# Shaping a minibinder against a PIN domain protein

The starting design is a 75-residue minibinder that lays its first and third helices against a largely helical surface of a PIN domain-containing protein from Actinomycetes.

Starting binder: SGAFLRLYRAYDDAARASGATDDDGFADFLERFLDENLGEYVRDAGIDDDDDSVADARSRLSTLFSRLFIILFRD

Target: MSLPRRRVLLIDTSVLLEIIKVPFEADRHDEVVELFQRHMDSGIELRLPTATVLETGAHLRRIKNGNARRECARSFVRFLTSALDDEAPWSFLEFTWSREVIQDLLAGTGHGYSLEQSLADGIFEIGDLMIVEEWRRTRASVLKKVVDVDVWTLDTTLRAVIDSLRDPADR

This is the structural model for those sequences.
Amino acid sequence: MSLPRRRVLLIDTSVLLEIIKVPFEADRHDEVVELFQRHMDSGIELRLPTATVLETGAHLRRIKNGNARRECARSFVRFLTSALDDEAPWSFLEFTWSREVIQDLLAGTGHGYSLEQSLADGIFEIGDLMIVEEWRRTRASVLKKVVDVDVWTLDTTLRAVIDSLRDPADR
Amino acid sequence: SGAFLRLYRAYDDAARASGATDDDGFADFLERFLDENLGEYVRDAGIDDDDDSVADARSRLSTLFSRLFIILFRD
């Protein structure tokens, strides 16, 4: 008999776009808010990956309506500023470029396709591979029998890759 | 199963209508909103109606809605 593990969830770009209501990319906002409530009630630790910050910023730059872009930029900055608050329910995930990170990315971060194949065949964007890499490093930094590390995403391809790489006992 | 979504949609509509953009205005709004809507939510969600269970639900919702205010409405 094992005790329930602590859960850590990495917030993917698809989820953050819903939270801050980016135009045309937030059709599931209410659903994400309900999941957010469930995660908070369950004591789940929410972490914000570097890739999510960069990709969300890129999405905001593509908003054509100036008022909408300013509103989303404000919400995004407030989300990031909240992550600096010790009492916030989410925090930044520390990330450092290294030789090992680059080697992992070039090899496709374990999902079965190299970076070259993933990009050429349209399987993954580089940001998705970065999320997988940040997840792998976070998972390697904890005792897996004590901490479950997962990715919170609405992207079915990313979900499937993460699921294929997780130990079945992690589910 | 839909109890939270109905409550959240009511919250979202009422928060926009209130015009609250600072912490004091929001705190006043949220207190009134929960006073008016928490009872129905507790019944619809199947939460026990004892004082401790209701206070716990109120606290969890207050935390969530306050965080969403910071992100979406606060000046």

From binder helix 1, F4, L5, Y8 and R9 meet the target helix spanning H29 to D41. Binder helix 3 reaches the same helix with R60, L64 and L68, and sets I71 against the target's aromatic F79 and W90.

Every structure and binding outcome here is predicted by computation, not measured. Each step mutates the incumbent, the best design so far, and its mutations are carried forward only if the variant ranks higher.

## Step 1: R60E/L72T

Binder R60 forms a salt bridge with target D41, and binder L72 rests on target I20 and K21. How is binding affected by R60E/L72T?

Very negatively, the prediction says. No reliable bound arrangement emerges, so the new contacts are unknown. Glutamate may repel D41, and threonine may cover I20 less well, but the two effects cannot be separated.

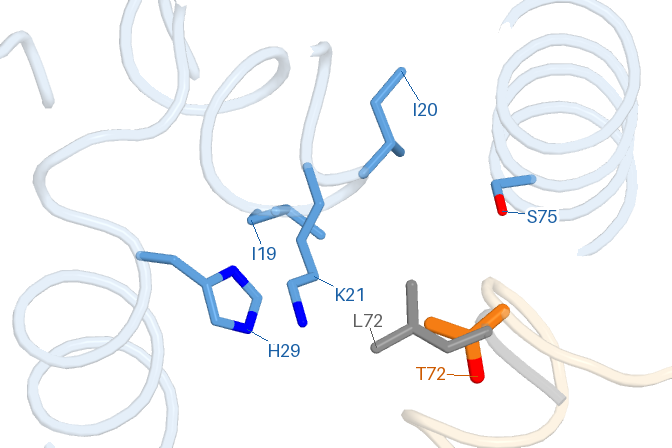
L72T near target I20 and K21, with the old side chain gray, the new one orange and target residues blue. These views use one predicted model apiece and draw its polar contacts as dashes; a bond that most other predictions lack is treated as absent in the text.

## Step 2: F4M/R9Q

Binder F4 lies across target V33, E34 and Q37, while binder R9 pairs with target D30. Is a colleague right to expect F4M/R9Q to bind more poorly than the incumbent?

Yes, predicted binding is far poorer, and the variant cannot be placed with confidence. Losing a flat ring, a positive charge or both could loosen helix 1's hold.

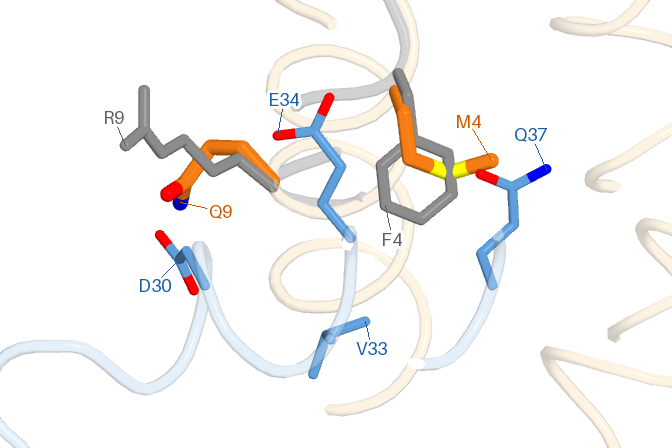
F4M/R9Q laid onto the earlier design's pose, beside target D30, V33, E34 and Q37.

## Step 3: I71M

Binder I71 nestles against target F79 and W90 and has a backbone hydrogen bond with target S75. Does I71M strengthen the binder's hold?

No, modelled binding gets weaker, and the pose becomes uncertain. Methionine is also hydrophobic, so the site probably prefers isoleucine's compact, branched shape to a longer, flexible chain.

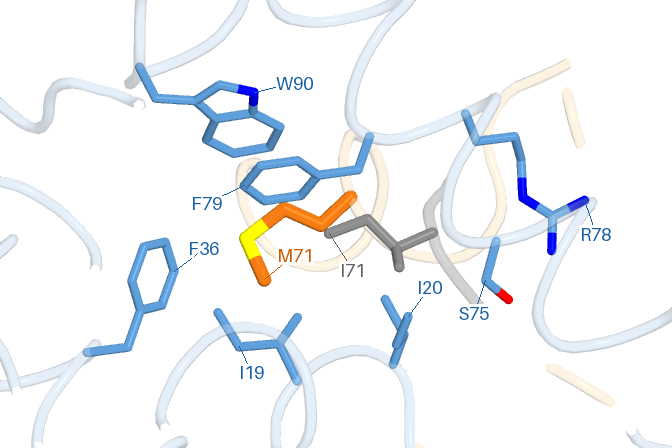
I71M among target I20, S75, F79 and W90.

## Step 4: R60E/I71L

Binder R60 pairs with target D41, and binder I71 contacts target F79 and W90. What effect does R60E/I71L have on affinity?

Predicted affinity decreases, with no dependable complex to inspect. Repulsion from D41 is again plausible, as is a poorer fit for leucine, which branches farther from the backbone.

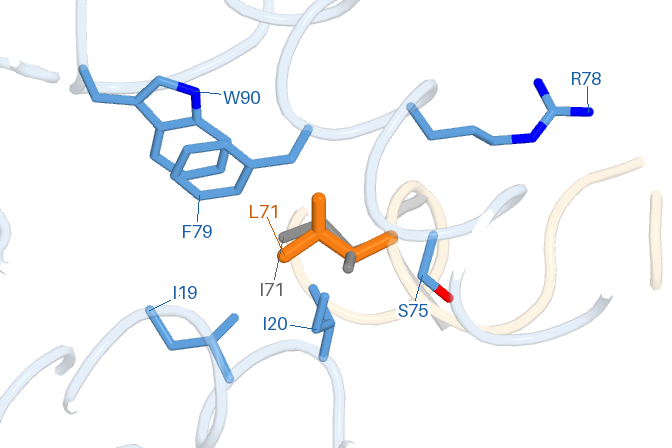
I71L beside target S75, R78, F79 and W90.

## Step 5: D48S/L72N

Binder D48 occupies a loop with no lasting target contact, whereas binder L72 touches target I20 and K21. How does D48S/L72N affect the thermodynamic favorability of binding?

It is computed to go down, and the binder's placement is unresolved. The likelier cause is putting a polar amide beside hydrophobic I20, though the loop mutation may contribute.

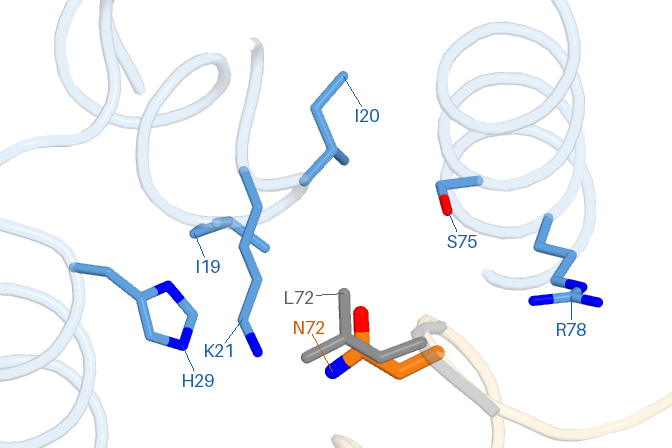
L72N near target I19, I20, K21 and H29.

## Step 6: F4H

The binder's F4 ring covers target V33, E34 and Q37. Is F4H worth making?

Probably not; binding is predicted to fall sharply, and no trustworthy pose appears. Histidine's ring is smaller and more polar, suggesting that aromatic character alone cannot replace phenylalanine's broad nonpolar face. The starting design remains the incumbent.

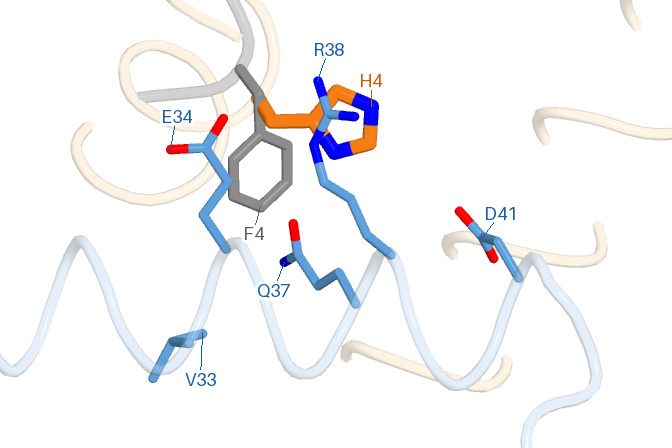
F4H facing target V33, E34 and Q37.

## Step 7: R60S/I70Y

Binder R60 makes its salt bridge with target D41, while binder I70 only grazes target R78 and S82. How is binding affected by R60S/I70Y?

Very positively, by prediction, and this variant becomes the incumbent. S60 hydrogen-bonds to D41, and Y70 lies against R78, sharing a backbone hydrogen bond with it. Binder I71 and D75 also gain contacts with R78, although binder D12 loses its salt bridge to target K21. An aromatic ring suits arginine's flat, charged end, which could explain the gain, but neither mutation is tested alone.

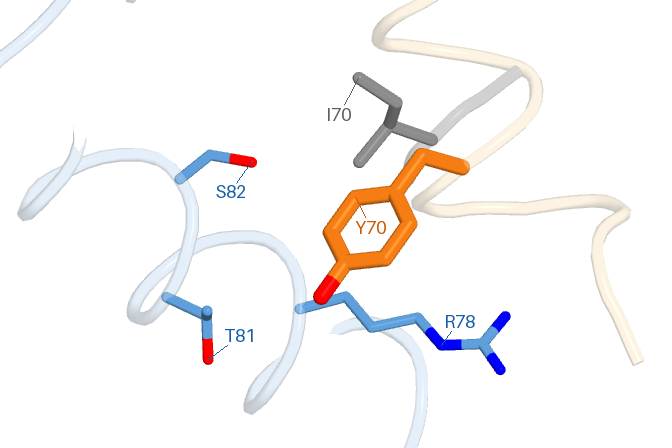
I70Y beside target R78, T81 and S82.

## Step 8: R67Y

In the incumbent, R67 touches target A88 and forms a salt bridge with target D85. Is a colleague right to expect the R67Y variant to bind more poorly?

No, it is predicted to bind more strongly, and R67Y is kept. Tyrosine settles against target S82, A88, P89 and W90, hydrogen-bonding to D85 and the A88 backbone. Its ring apparently covers this patch better while its hydroxyl preserves a polar link.

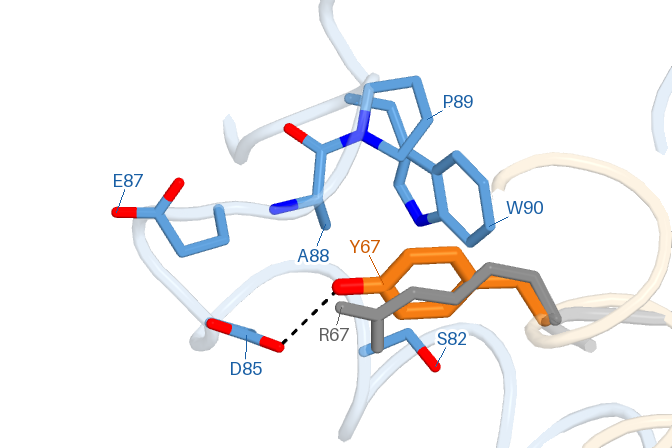
R67Y among target S82, D85, A88, P89 and W90.

## Step 9: F4T

Binder F4 still spans target V33, E34 and Q37. Does F4T strengthen the hold on the target?

No, computed binding gets much weaker. Threonine reaches only E34, and binder Y67 loses its hydrogen bond to the target A88 backbone. Threonine seems too small for this patch, consistent with the earlier signs that it needs a large hydrophobic ring.

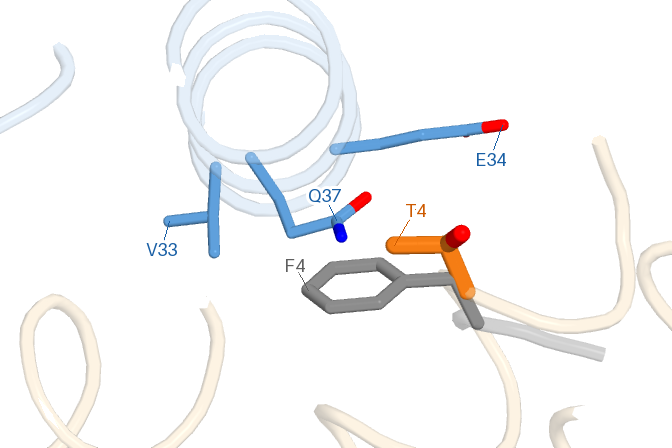
F4T opposite target V33, E34 and Q37.

## Step 10: Y70W/I71V

Binder Y70 leans on target R78, and binder I71 fits among target S75, R78, F79 and W90. What does Y70W/I71V do to affinity?

Modelled affinity decreases. Tryptophan only skims target R78 and E87, while valine loses R78 but keeps the other partners. Binder Y67 also lets go of target S82 and D85. The bulkier ring, the shorter branch or both may spoil the fit around R78.

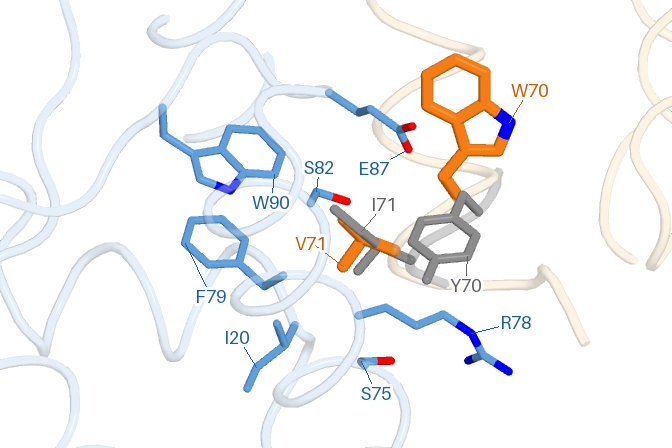
Y70W/I71V near target S75, R78, F79, E87 and W90.

## Step 11: S60H/I71E

Binder S60 hydrogen-bonds to target D41, and binder I71 adjoins target F79 and W90. How does S60H/I71E affect the favorability of binding?

It goes down in the prediction. Histidine retains the bond to D41. Glutamate leaves both aromatics and forms a salt bridge with the target's R74, and binder Y70 loses its backbone hydrogen bond with target R78. The new charge pair probably fails to repay the lost hydrophobic packing, though histidine may share the cost.

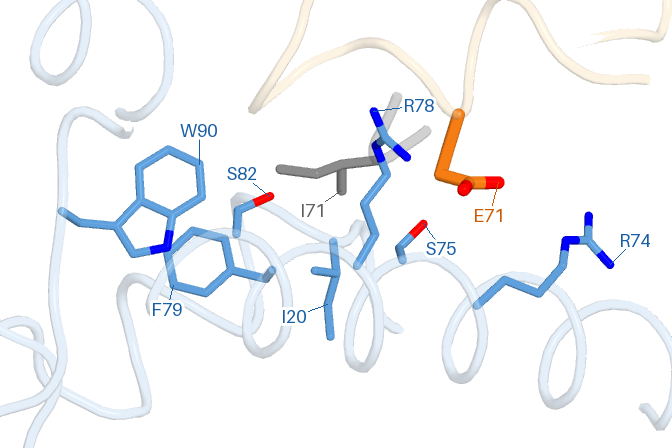
I71E with target R74, S75, R78, F79 and W90.

## Step 12: D75R

The binder's terminal residue, D75, has a backbone hydrogen bond with target R78. Is D75R worth making?

Probably, yes. A gain in binding is predicted, and D75R joins R60S, R67Y and I70Y in the incumbent. Arginine merely brushes R78, while binder L61 gains contact with target Q37. These contacts do not clearly explain the improvement.

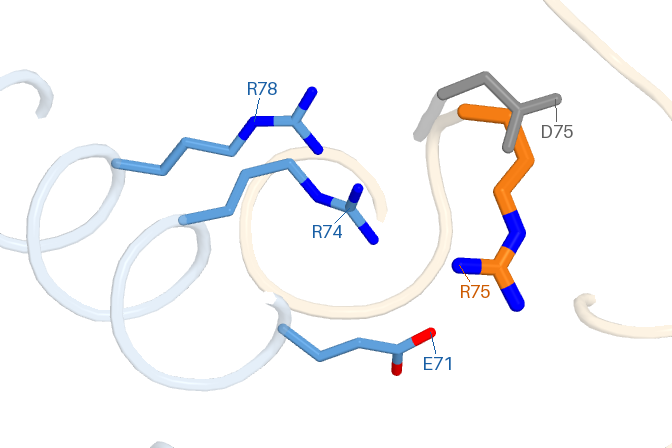
D75R near the target's E71, R74 and R78.

## Step 13: T63D

Binder T63 sits against target M40 and P89. How is binding affected by T63D?

Negatively, according to the model. Aspartate hardly reaches M40 and loses P89. Nearby, binder Y67 picks up M40 but gives up target S82 and its hydrogen bond to target D85. A carboxylate is costly to strip of water, so it probably suits these nonpolar neighbors poorly.

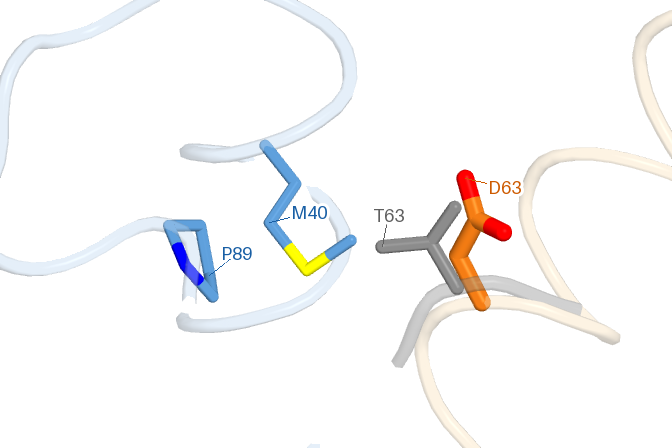
T63D beside target M40 and P89.

## Step 14: Y67R

Binder Y67 covers target S82, A88, P89 and W90 and hydrogen-bonds to target D85 and the A88 backbone. Is it true, as a colleague expects, that Y67R binds more poorly than the incumbent?

Yes, the prediction agrees. Arginine restores the D85 salt bridge and touches A88, P89 and W90, but lacks the S82 contact and the backbone bond. This reversal supports the inference from step 8 that tyrosine's fit outweighs a charge pair here.

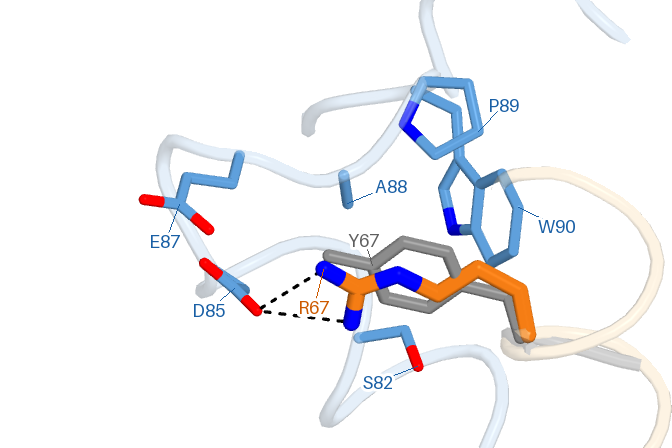
Y67R amid target S82, D85, A88, P89 and W90.

## Step 15: Y70R/R74D

Binder Y70 and binder R74 both have backbone hydrogen bonds with target R78, and the tyrosine also rests against it. Does Y70R/R74D strengthen the binder's grip?

No, predicted binding gets weaker. R70 keeps its backbone bond and gains a salt bridge with target E87, but the packing against R78 disappears. D74 loses its hydrogen bond and makes only glancing contact with the target's R74 and R78. Either mutation could hurt by loosening the hold on R78.

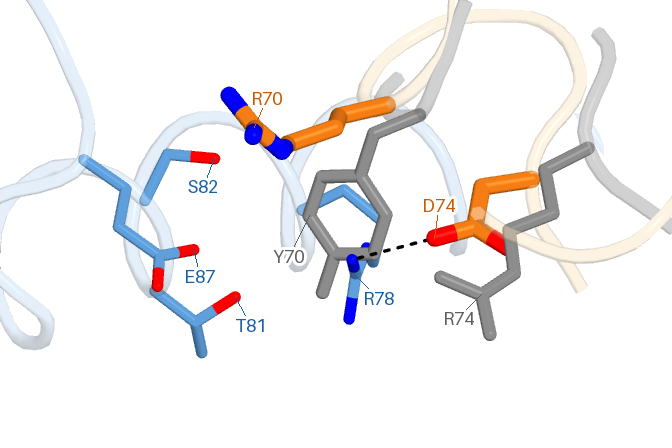
Y70R/R74D near target R78, T81, S82 and E87.

## Step 16: I71R/R75Y

Binder I71 is tucked against target S75, R78, F79 and W90, while binder R75 just reaches target R78. What is the effect of I71R/R75Y on affinity?

Computed affinity decreases greatly. R71 makes only a backbone hydrogen bond with R78, and Y75 finds no steady partner. As in step 11, a charged residue at binder position 71 abandons the aromatic patch. That is the likely cause, although R75Y also removes a previously helpful arginine.

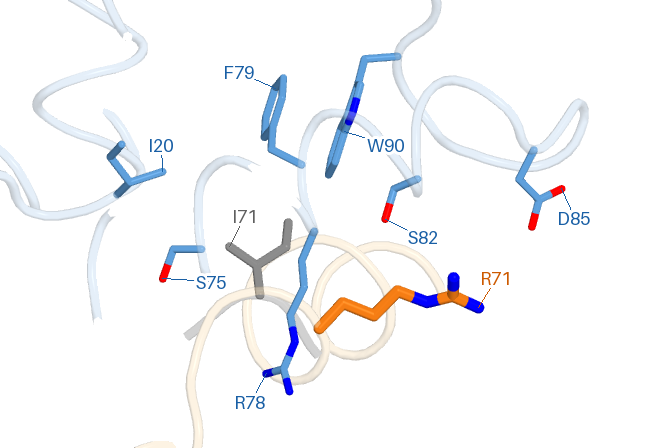
I71R among target S75, R78, F79 and W90.

## Step 17: Y8H

Binder Y8 lies along target H29, D30 and V33 and hydrogen-bonds to H29. How does Y8H affect the thermodynamic favorability of binding?

It is predicted to drop steeply. Histidine stays against D30 and V33 and hydrogen-bonds to D30, but loses H29 entirely. Binder Y67 also loses its bond to the target A88 backbone. Tyrosine's longer reach to H29 probably matters more than the substitute hydrogen bond.

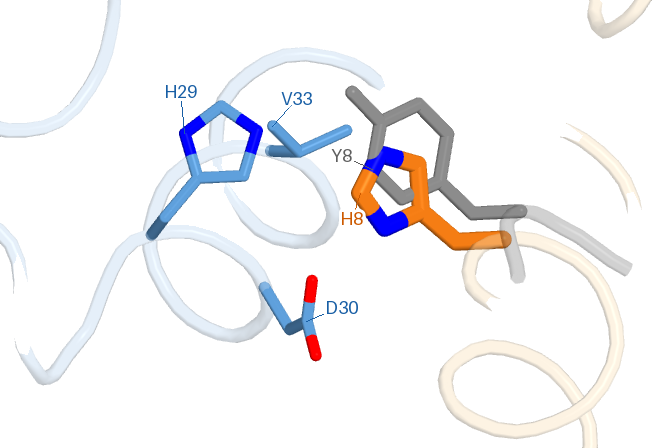
Y8H beside target H29, D30 and V33.

## What this target wants

The best design is the incumbent from step 12. It carries R60S/R67Y/I70Y/D75R, has a confidently modelled interface and is predicted to bind far better than the start.

Final binder: SGAFLRLYRAYDDAARASGATDDDGFADFLERFLDENLGEYVRDAGIDDDDDSVADARSSLSTLFSYLFYILFRR

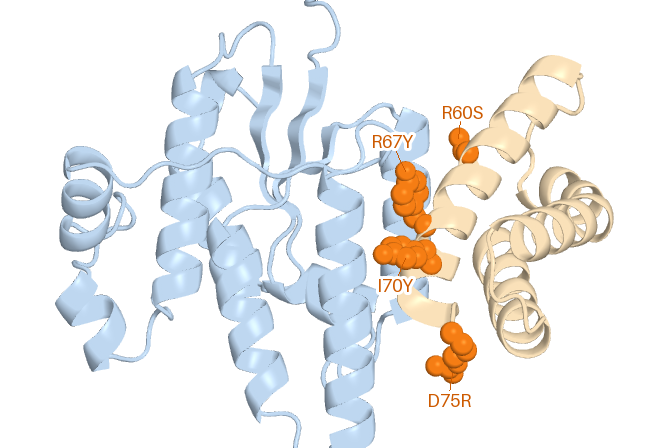
The whole final complex, with the target pale blue, the binder pale orange and side chains that differ from the start as orange spheres.

On binder helix 1, the predictions favor large aromatic residues: F4 over target V33, E34 and Q37, and Y8 reaching target H29. Histidine is a poor substitute at either position. Binder R9 adds a salt bridge to target D30, though its value is never isolated.

On binder helix 3, they favor isoleucine at 71 against target F79 and W90, tyrosine at 67 against the target's D85 to W90 loop, and threonine over aspartate at 63. Serine at 60 and tyrosine at 70, meeting target D41 and R78 respectively, are favored as a pair. Binder L64, L68 and L72 supply further hydrophobic contact, and arginine is preferred to aspartate at the binder's end, for unclear reasons.

The predictions argue against charges at binder positions 63 and 71, against reshaping I71 and, less certainly, against polar residues at binder position 72 or glutamate at 60. Variants that trade close packing for a salt bridge at binder positions 67, 70 or 71 are all predicted to bind more weakly.